# Greasy and Charged: Designing a Minibinder for a GRAM Domain

How do you grip a surface that is both greasy and positively charged? This site sets a loop bearing phenylalanine and leucine beside a spread of lysines and arginines, so a binder has to cover hydrocarbon without stranding charges away from water.

Our target is a GRAM domain-containing protein from a Candidatus Bathyarchaeota archaeon: MSERKLPLGETLIFEDSAKFIGGSTFLEAPLKGALVLTNQRIFFEEHVGRRDRRILIRLEVPLSILDQVKISRGGFLSRPVVTLIYRSKENTLEQPSFIVKDYDSWKASFSRVSIGGLRIA

We start from a helical minibinder of 70 residues: QNLLDELFEEMGLSDDEVDEWYDRFERARTREEIFDVFERLFEKHGKNNPGLSYEEYKALFEAEFDRSLQ

The two are predicted to dock like this:
């Protein structure tokens, strides 16, 4: 497995398999891939293709514009969901939601990146 | 974590299979539909599982379902 490459000065905090399930004005659901949190941004990569998988960043949110993160644990028959809430540069209210695997790690990771205006529900 | 995740792991399901079965559970609207999905899951992936019988899995699933209603 190749290691993810990030620009100098950007460090990986957490990443998880993820399924985008909607809430974006600009991107149709569903898409499978990974949700990646760094010290500078959170972004979703779509994993395209079955054999020669290509990785495409389909959604990217700098932490500086992230107004709120909602993390639900899910229940007996449902999986954890991360919802990002921010206003896009096109001035739309965006609320993309992602099914993820590791509720506790996401909660801990977002707690470490606490900034003004960020809410963990 | 929850019972379904443990069952899927014990059954050796791939990530894609897990996603498909979750989708089926999430689409079910009634208790009967939910338990039908569970029955089909076990029929396909649970036969001859040395760890638990269908009745043992069903009892655990039913207890978790009842807990989820509270």
């Amino acid at each position: 497995m190749s290691e993810r490459k990030l620009p100098l000065g950007e460090t990986l905090i957490f990443e998880d398999s993820a399924k985008f399930i909607g809430g974006s004005t600009f991107l149709e659901a569903p898409l499978k891939g990974a949700l990646v949190l760094t010290n500078q941004r959170i972004f979703f990569e779509e994993h395209v293709g079955r054999r020669d998988r290509r990785i495409l960043i389909r959604l990217e949110v700098p932490l500086s514009i992230l107004d709120q993160v909602k993390i639900s644990r899910g229940g007996f028959l449902s999986r954890p969901v991360v919802t990002l809430i921010y206003r896009s540069k096109e001035n739309t209210l965006e609320q993309p939601s992602f099914i993820v695997k590791d509720y506790d790690s996401w909660k801990a990771s977002f707690s470490r990146v606490s900034i003004g205006g960020l809410r963990i529900a | 974590q929850n019972l379904l995740d443990e069952l899927f792991e014990e059954m050796g399901l791939s990530d894609d299979e897990v996603d498909e079965w979750y989708d089926r559970f999430e689409r079910a609207r009634t208790r009967e539909e939910i338990f039908d999905v569970f029955e089909r899951l076990f029929e396909k992936h649970g036969k001859n599982n040395p760890g638990l019988s269908y009745e043992e899995y069903k009892a655990l699933f039913e207890a978790e379902f009842d807990r989820s209603l509270q």

Every structure and binding outcome here comes from computation, not measurement. Each round makes substitutions in the parent sequence, meaning the best binder so far.

## Around the target's Phe76 and Leu77

We begin with Phe61Ile. The binder's Phe61, in helix 4, rests against the target's Phe76 and Leu77. Against the target, the variant is predicted to perform worse than the parent sequence. Isoleucine only grazes Phe76 and loses Leu77, so a shorter, branched side chain probably cannot span the pair.

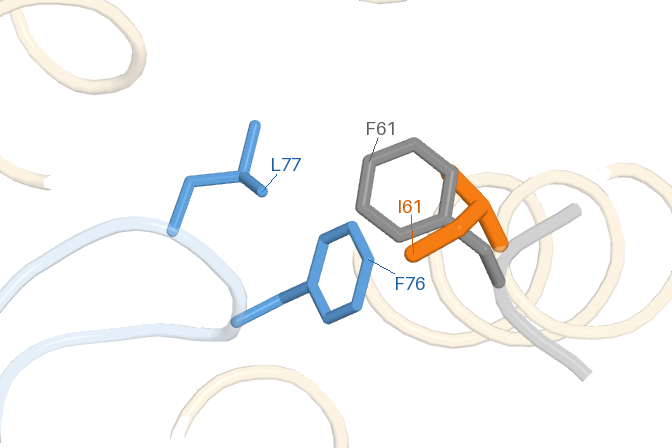
Phe61Ile beside the target's Phe76 and Leu77, with the old side chain gray, the new one orange and target residues blue. Throughout, dashed lines are the polar contacts of just the one model drawn; some don't hold up in repeat predictions, and the text doesn't count them.

Next comes Leu4Trp in helix 1, where leucine touches the target's Leu77. The binder bearing it is expected to engage the target less tightly than the parent sequence does. Tryptophan reaches both Phe76 and Leu77, so the contacts don't explain the loss.

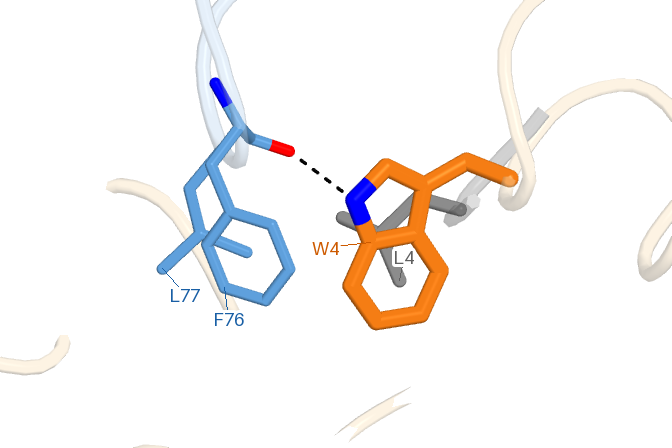
Leu4Trp with the target's Phe76 and Leu77.

## Across helices 2 and 4 and the N-terminus

Now we combine Asp19Glu, Phe61Leu and Ser68Gln. The binder's Asp19, in helix 2, forms salt bridges with the target's Lys19, Lys32 and Arg79; Phe61 covers the hydrophobic pair, and Ser68 touches Phe76. Swapping these in should leave a weaker binder. Glutamate misses Lys32, and although Leu61 and Gln68 keep their partners, the binder's Tyr22 and Phe25 lose Leu77. Either loss could matter, and we cannot single out a substitution.

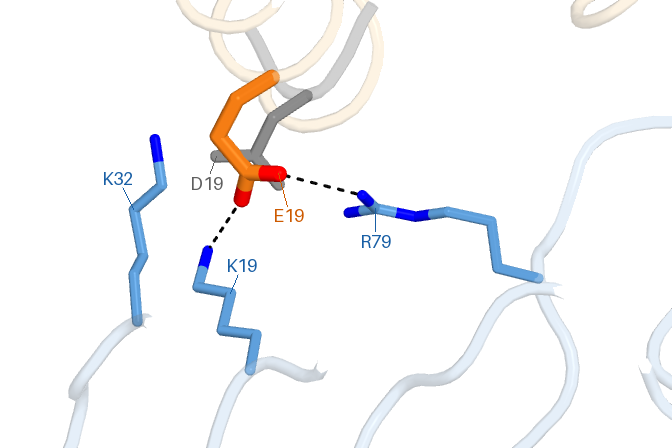
Asp19Glu with the target's Lys19, Lys32 and Arg79.

Round four brings Asn2Arg, Asp15Trp and Phe65Tyr. Asn2, in the N-terminal loop, hydrogen-bonds to the target's Gly75 backbone; Asp15 pairs with its Lys101, and Phe65 lies against its Phe76. The computed outcome is a more stable complex, and we carry all three forward.

Arg2 now hydrogen-bonds to the backbone of the target's Arg73, Gly75 and Ser78, plausibly because its long side chain offers several donors. Trp15 trades a salt bridge for packing against the target's Ser17, Ala18 and Lys101, while Tyr65 stays on Phe76. The binder's Asp16 also gains the target's Arg53. The credit belongs to the set.

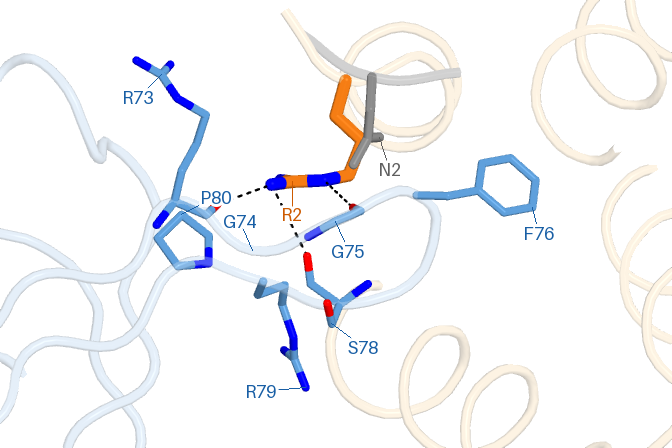
Asn2Arg beside the target's loop, including Arg73, Gly75 and Ser78.

We turn to Asp19Tyr, Glu26Leu and Ser68Asn. Asp19 sits among the target's positive charges, Glu26 brushes its Leu77, Ser78 and Arg79, and Ser68 meets Phe76. This variant is predicted to perform far worse than the parent sequence. No reliable pose emerges, so lost charge pairing is only a suspect.

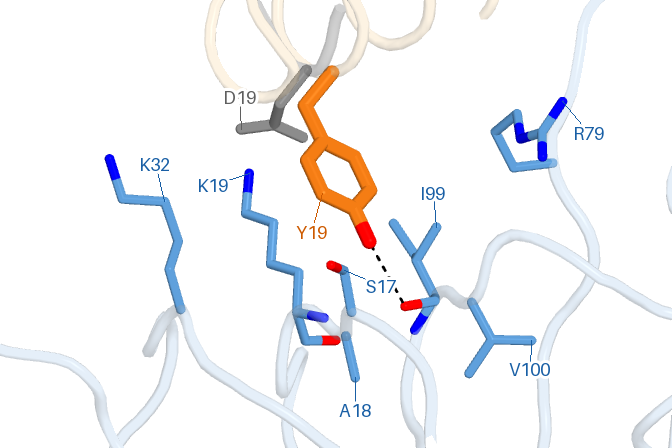
Asp19Tyr with nearby target residues, including Lys19, Lys32 and Arg79.

Asp16Glu lengthens a helix 2 side chain that pairs with the target's Lys32 and Arg53. The binder bearing it is modelled to engage the target about as tightly as the parent sequence, which we keep. Glu16 finds no steady partner, suggesting that those salt bridges are dispensable, or are offset by the binder's Leu4 settling against Leu77.

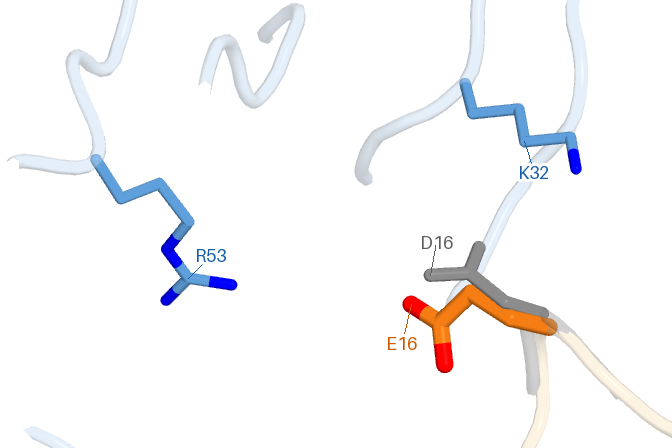
Asp16Glu with the target's Lys32 and Arg53.

Consider Leu4Tyr, Asp19Arg and Phe61Trp. Leu4 now only skims the target's Phe76 and Leu77, Phe61 presses against both, and Asp19 holds its salt bridges. Swapping in this trio is expected to give a much weaker binder. We get no trustworthy pose. Arginine would face like charges, though the two enlarged side chains may also contribute.

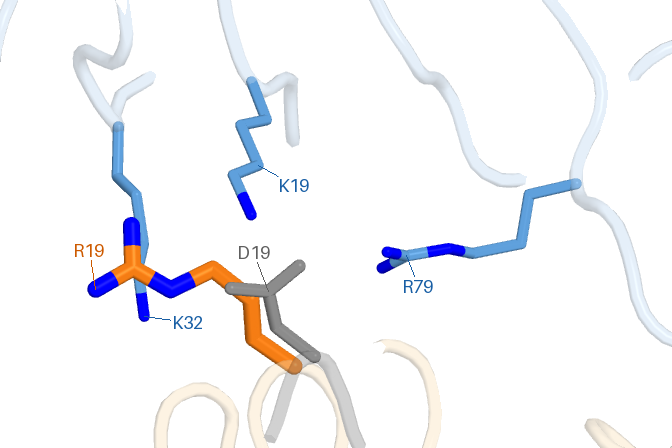
Asp19Arg, laid onto the parent's pose, with the target's Lys19, Lys32 and Arg79.

Round eight tries Arg2Asn, Trp15Met and Glu64Phe. Arg2 holds the target's loop backbone, Trp15 covers its Ser17, Ala18 and Lys101, and Glu64, in helix 4, touches its Phe76. The predicted outcome is a greatly destabilized complex. Phe64 still meets Phe76, but Asn2 loses the hydrogen bonds and Met15 scarcely reaches Ser17. Loosening both regions at once is a likely explanation.

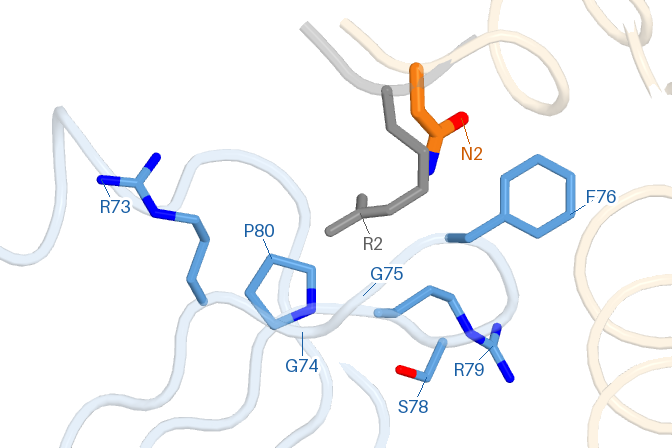
Arg2Asn beside the target's loop from Arg73 to Pro80.

Then come Leu4Lys, Asp19His and Phe61Leu, replacing Leu4's glancing contact with the hydrophobic pair, Asp19's salt bridges and Phe61's packing. Against the target, the variant is computed to perform far worse than the parent sequence. Without a dependable pose, we can only note that histidine lacks aspartate's negative charge, and that the other substitutions may hurt too.

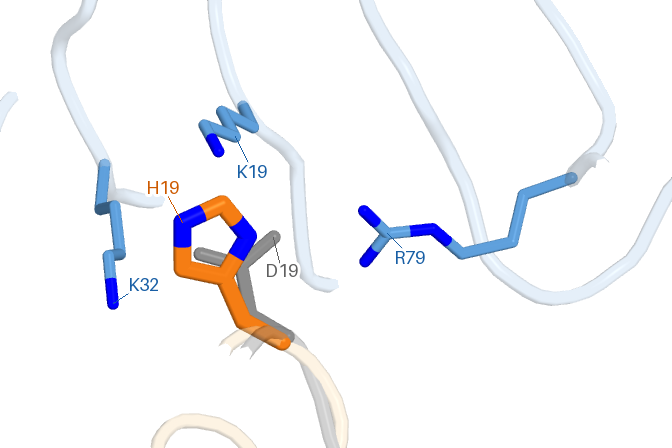
Asp19His, laid onto the parent's pose, with the target's Lys19, Lys32 and Arg79.

## The helix 4 face

Glu64Gly removes a side chain that lies against the target's Phe76. The binder bearing it is predicted to engage the target more tightly, and it becomes the parent sequence. Glycine itself hardly touches Phe76, but the binder's Leu3 now does, while its Leu4 and Tyr65 gain Leu77. Glycine usually costs helix stability; here, clearing a charged side chain may let the neighbors close around the loop.

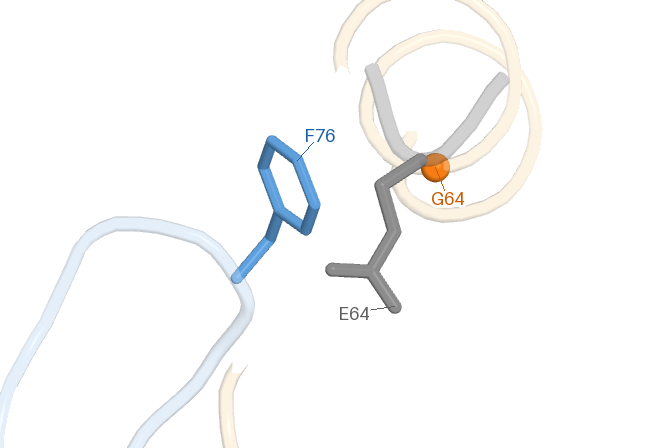
Glu64Gly with the target's Phe76.

## Facing the target's Lys19

We now take Asp19Tyr alone, replacing the partner of the target's Lys19, Lys32 and Arg79. Swapping it in is expected to leave a far weaker binder. Tyrosine lies against the target's Lys19 and Ile99, but this position's salt bridges vanish, as does the one from the binder's Asp23. Packing apparently cannot replace a well-placed carboxylate, which fits the earlier rounds at position 19.

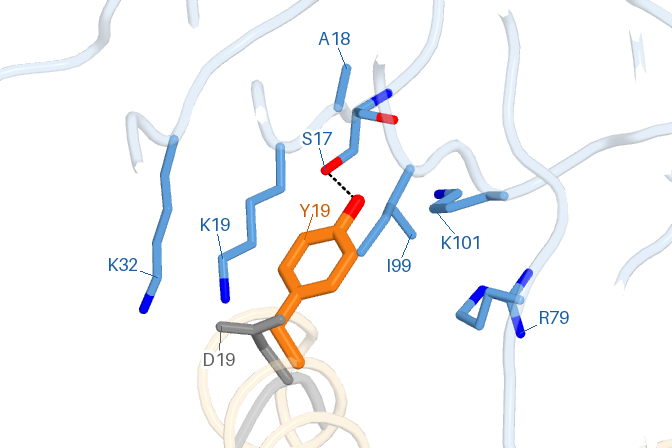
Asp19Tyr with surrounding target residues, including Lys19, Lys32, Arg79 and Ile99.

One helical turn along, Asp23Asn neutralizes a residue that forms a salt bridge with the target's Lys19. The modelled outcome is an essentially unchanged complex, so the parent sequence stays. Asparagine only brushes Lys19 and Arg79. This charge seems optional, perhaps because Asp19 already serves both.

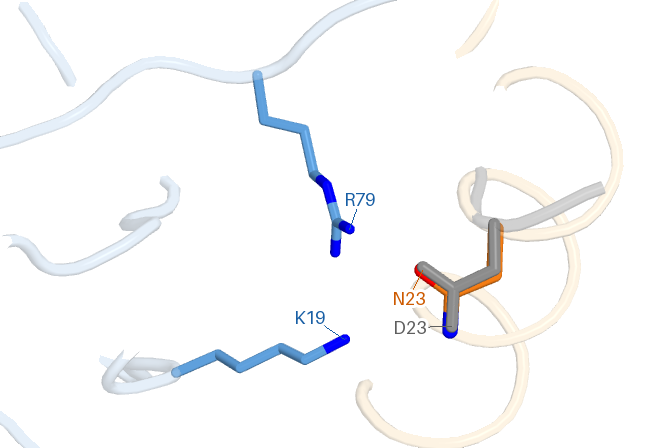
Asp23Asn with the target's Lys19 and Arg79.

## The hydrophobic contacts and their surroundings

Lys58Met, Leu60Arg and Glu62Met alter helix 4 residues with no steady target contact. The variant is predicted to perform worse than the parent sequence. The new residues find no partners either, but the binder's Tyr65 loses the target's Leu77, hinting at an indirect shift in the helix.

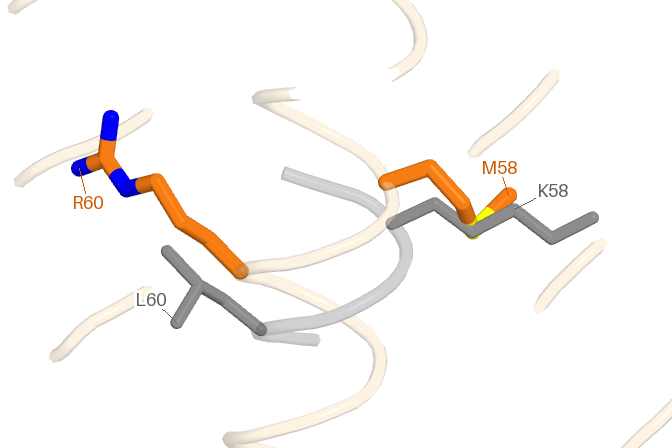
Lys58Met and Leu60Arg, with no target residue close enough to be drawn.

Next are Leu4Phe, Ile34Glu and Tyr65Gln. All three original residues touch the target's Leu77, with Ile34 reaching from helix 3, and Tyr65 also meets Phe76. The binder bearing these is expected to engage the target far less tightly. Phe4 touches both hydrophobic residues, but Glu34 puts a charge against Leu77, Gln65 keeps only Phe76, and Arg2 loses its backbone hydrogen bonds. A more polar pocket and a dislodged N-terminus could both contribute.

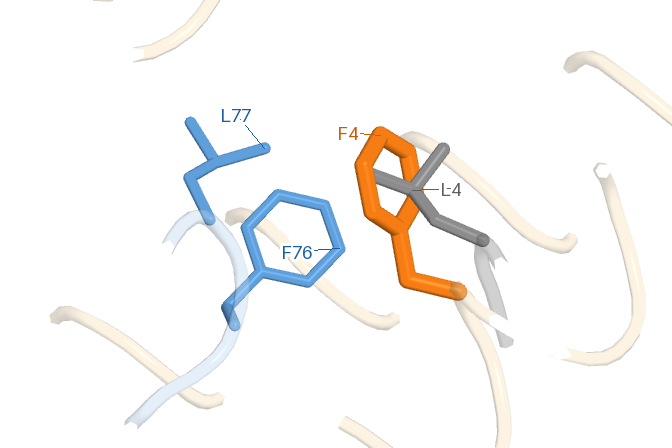
Leu4Phe with the target's Phe76 and Leu77.

Round fifteen combines Leu7Val, Asp23Asn and Ser53Asp. The binder's Leu7, in helix 1, and Ser53, in a loop, have no steady target contact, while Asp23 pairs with the target's Lys19. Swapping these in is predicted to give a stronger binder, our new parent sequence. Asn23 now hydrogen-bonds to Lys19, Val7 and Asp53 have no steady partners, and Leu4 loses Leu77. Since Asp23Asn alone made little difference, the other substitutions probably play a part, but the contacts don't show how.

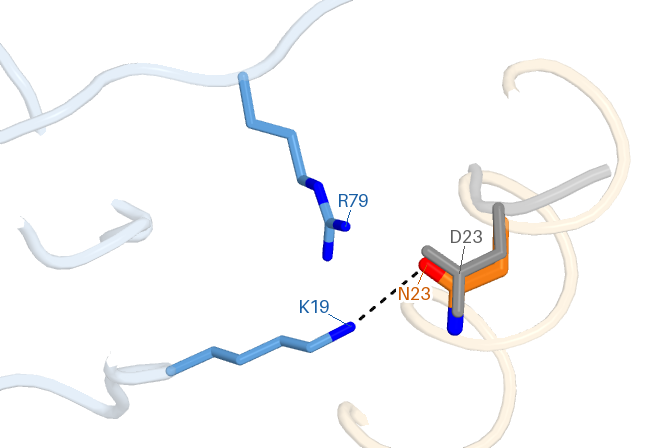
Asp23Asn with the target's Lys19 and Arg79.

## Along the target's loop backbone

Arg2Phe replaces a side chain that hydrogen-bonds to the backbone of the target's Arg73, Gly75 and Ser78 and also leans on Phe76. The computed outcome is a less stable complex. Phe2 has no steady contact, and the binder's Leu3 loses Phe76. A ring with no hydrogen-bond donors presumably cannot hold this backbone.

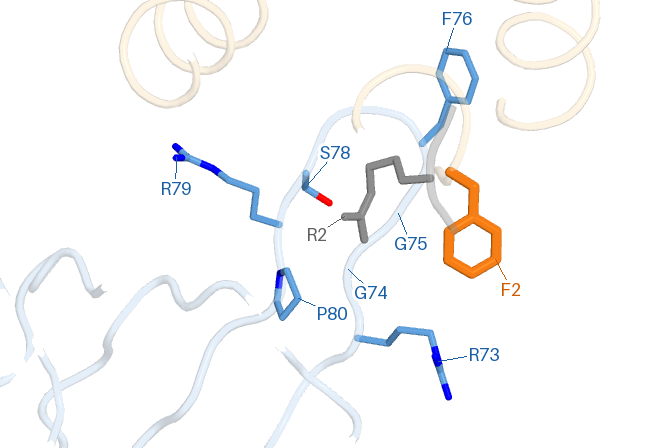
Arg2Phe beside the target's loop, including Arg73, Gly75, Phe76 and Ser78.

With Arg2His, Asp19His and Phe61Met, we change the residues that hold the target's loop backbone, its positive cluster and its hydrophobic pair. The variant is predicted to perform far worse than the parent sequence. No convincing pose appears, so we cannot divide the blame, though each position has also proved sensitive on its own.

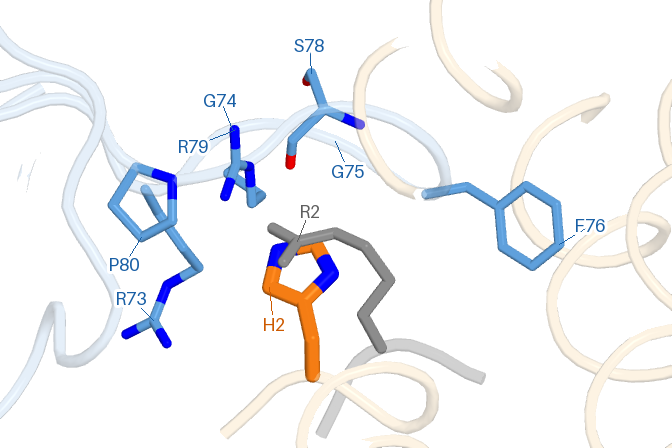
Arg2His beside the target's loop from Arg73 to Pro80.

Arg2Tyr puts a ring with a hydroxyl where arginine holds the loop backbone and touches the target's Phe76. The binder bearing it is expected to engage the target less tightly than the parent sequence does. Tyrosine packs against and hydrogen-bonds to the target's Arg73, but gives up Gly75 and Ser78, and Leu3 again loses Phe76. A lone hydroxyl seems a poor substitute for arginine's spread of donors.

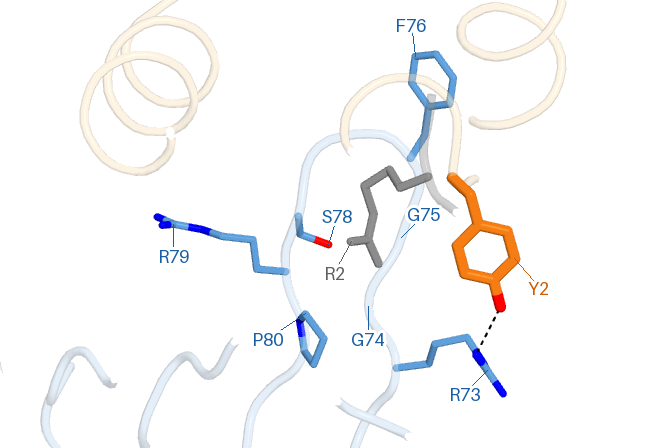
Arg2Tyr beside the target's loop, including Arg73, Gly75 and Ser78.

## What this target wants

The best design comes from round fifteen and carries Asn2Arg, Leu7Val, Asp15Trp, Asp23Asn, Ser53Asp, Glu64Gly and Phe65Tyr. Its interface is modelled with confidence, and it is predicted to bind far better than the starting design.

Its sequence is: QRLLDEVFEEMGLSWDEVDEWYNRFERARTREEIFDVFERLFEKHGKNNPGLDYEEYKALFEAGYDRSLQ

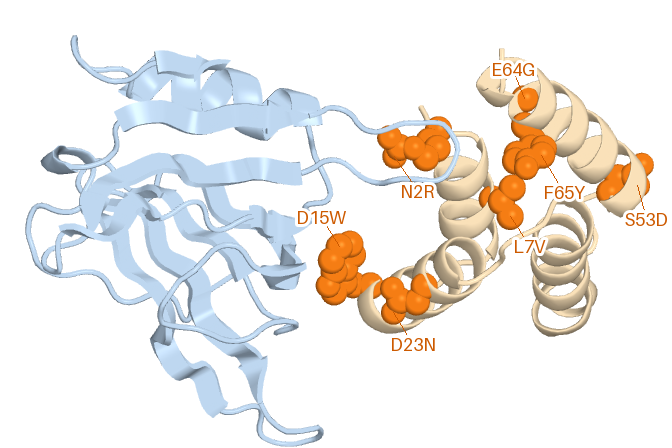
The whole final complex, with the target pale blue, the binder pale orange and side chains that differ from the start as orange spheres.

The predictions favor a largely hydrophobic cradle for the target's Phe76 and Leu77, built from the binder's Leu3, Tyr22, Phe25, Ile34, Phe61 and Tyr65, with Ser68 alongside. They prefer phenylalanine at 61 and glycine at 64.

They also favor arginine at binder position 2, hydrogen-bonding to the loop backbone, and aspartate at 19, among the target's Lys19, Lys32 and Arg79. Trp15 covers the neighboring strand surface, although its contribution is never isolated. Positions 16 and 23 look more forgiving.

The predictions argue against losing the negative charge at 19, putting aromatic rings at 2 or adding bulk at 4. More tentatively, since the evidence comes from combined substitutions, they discourage making positions 34 and 65 more polar.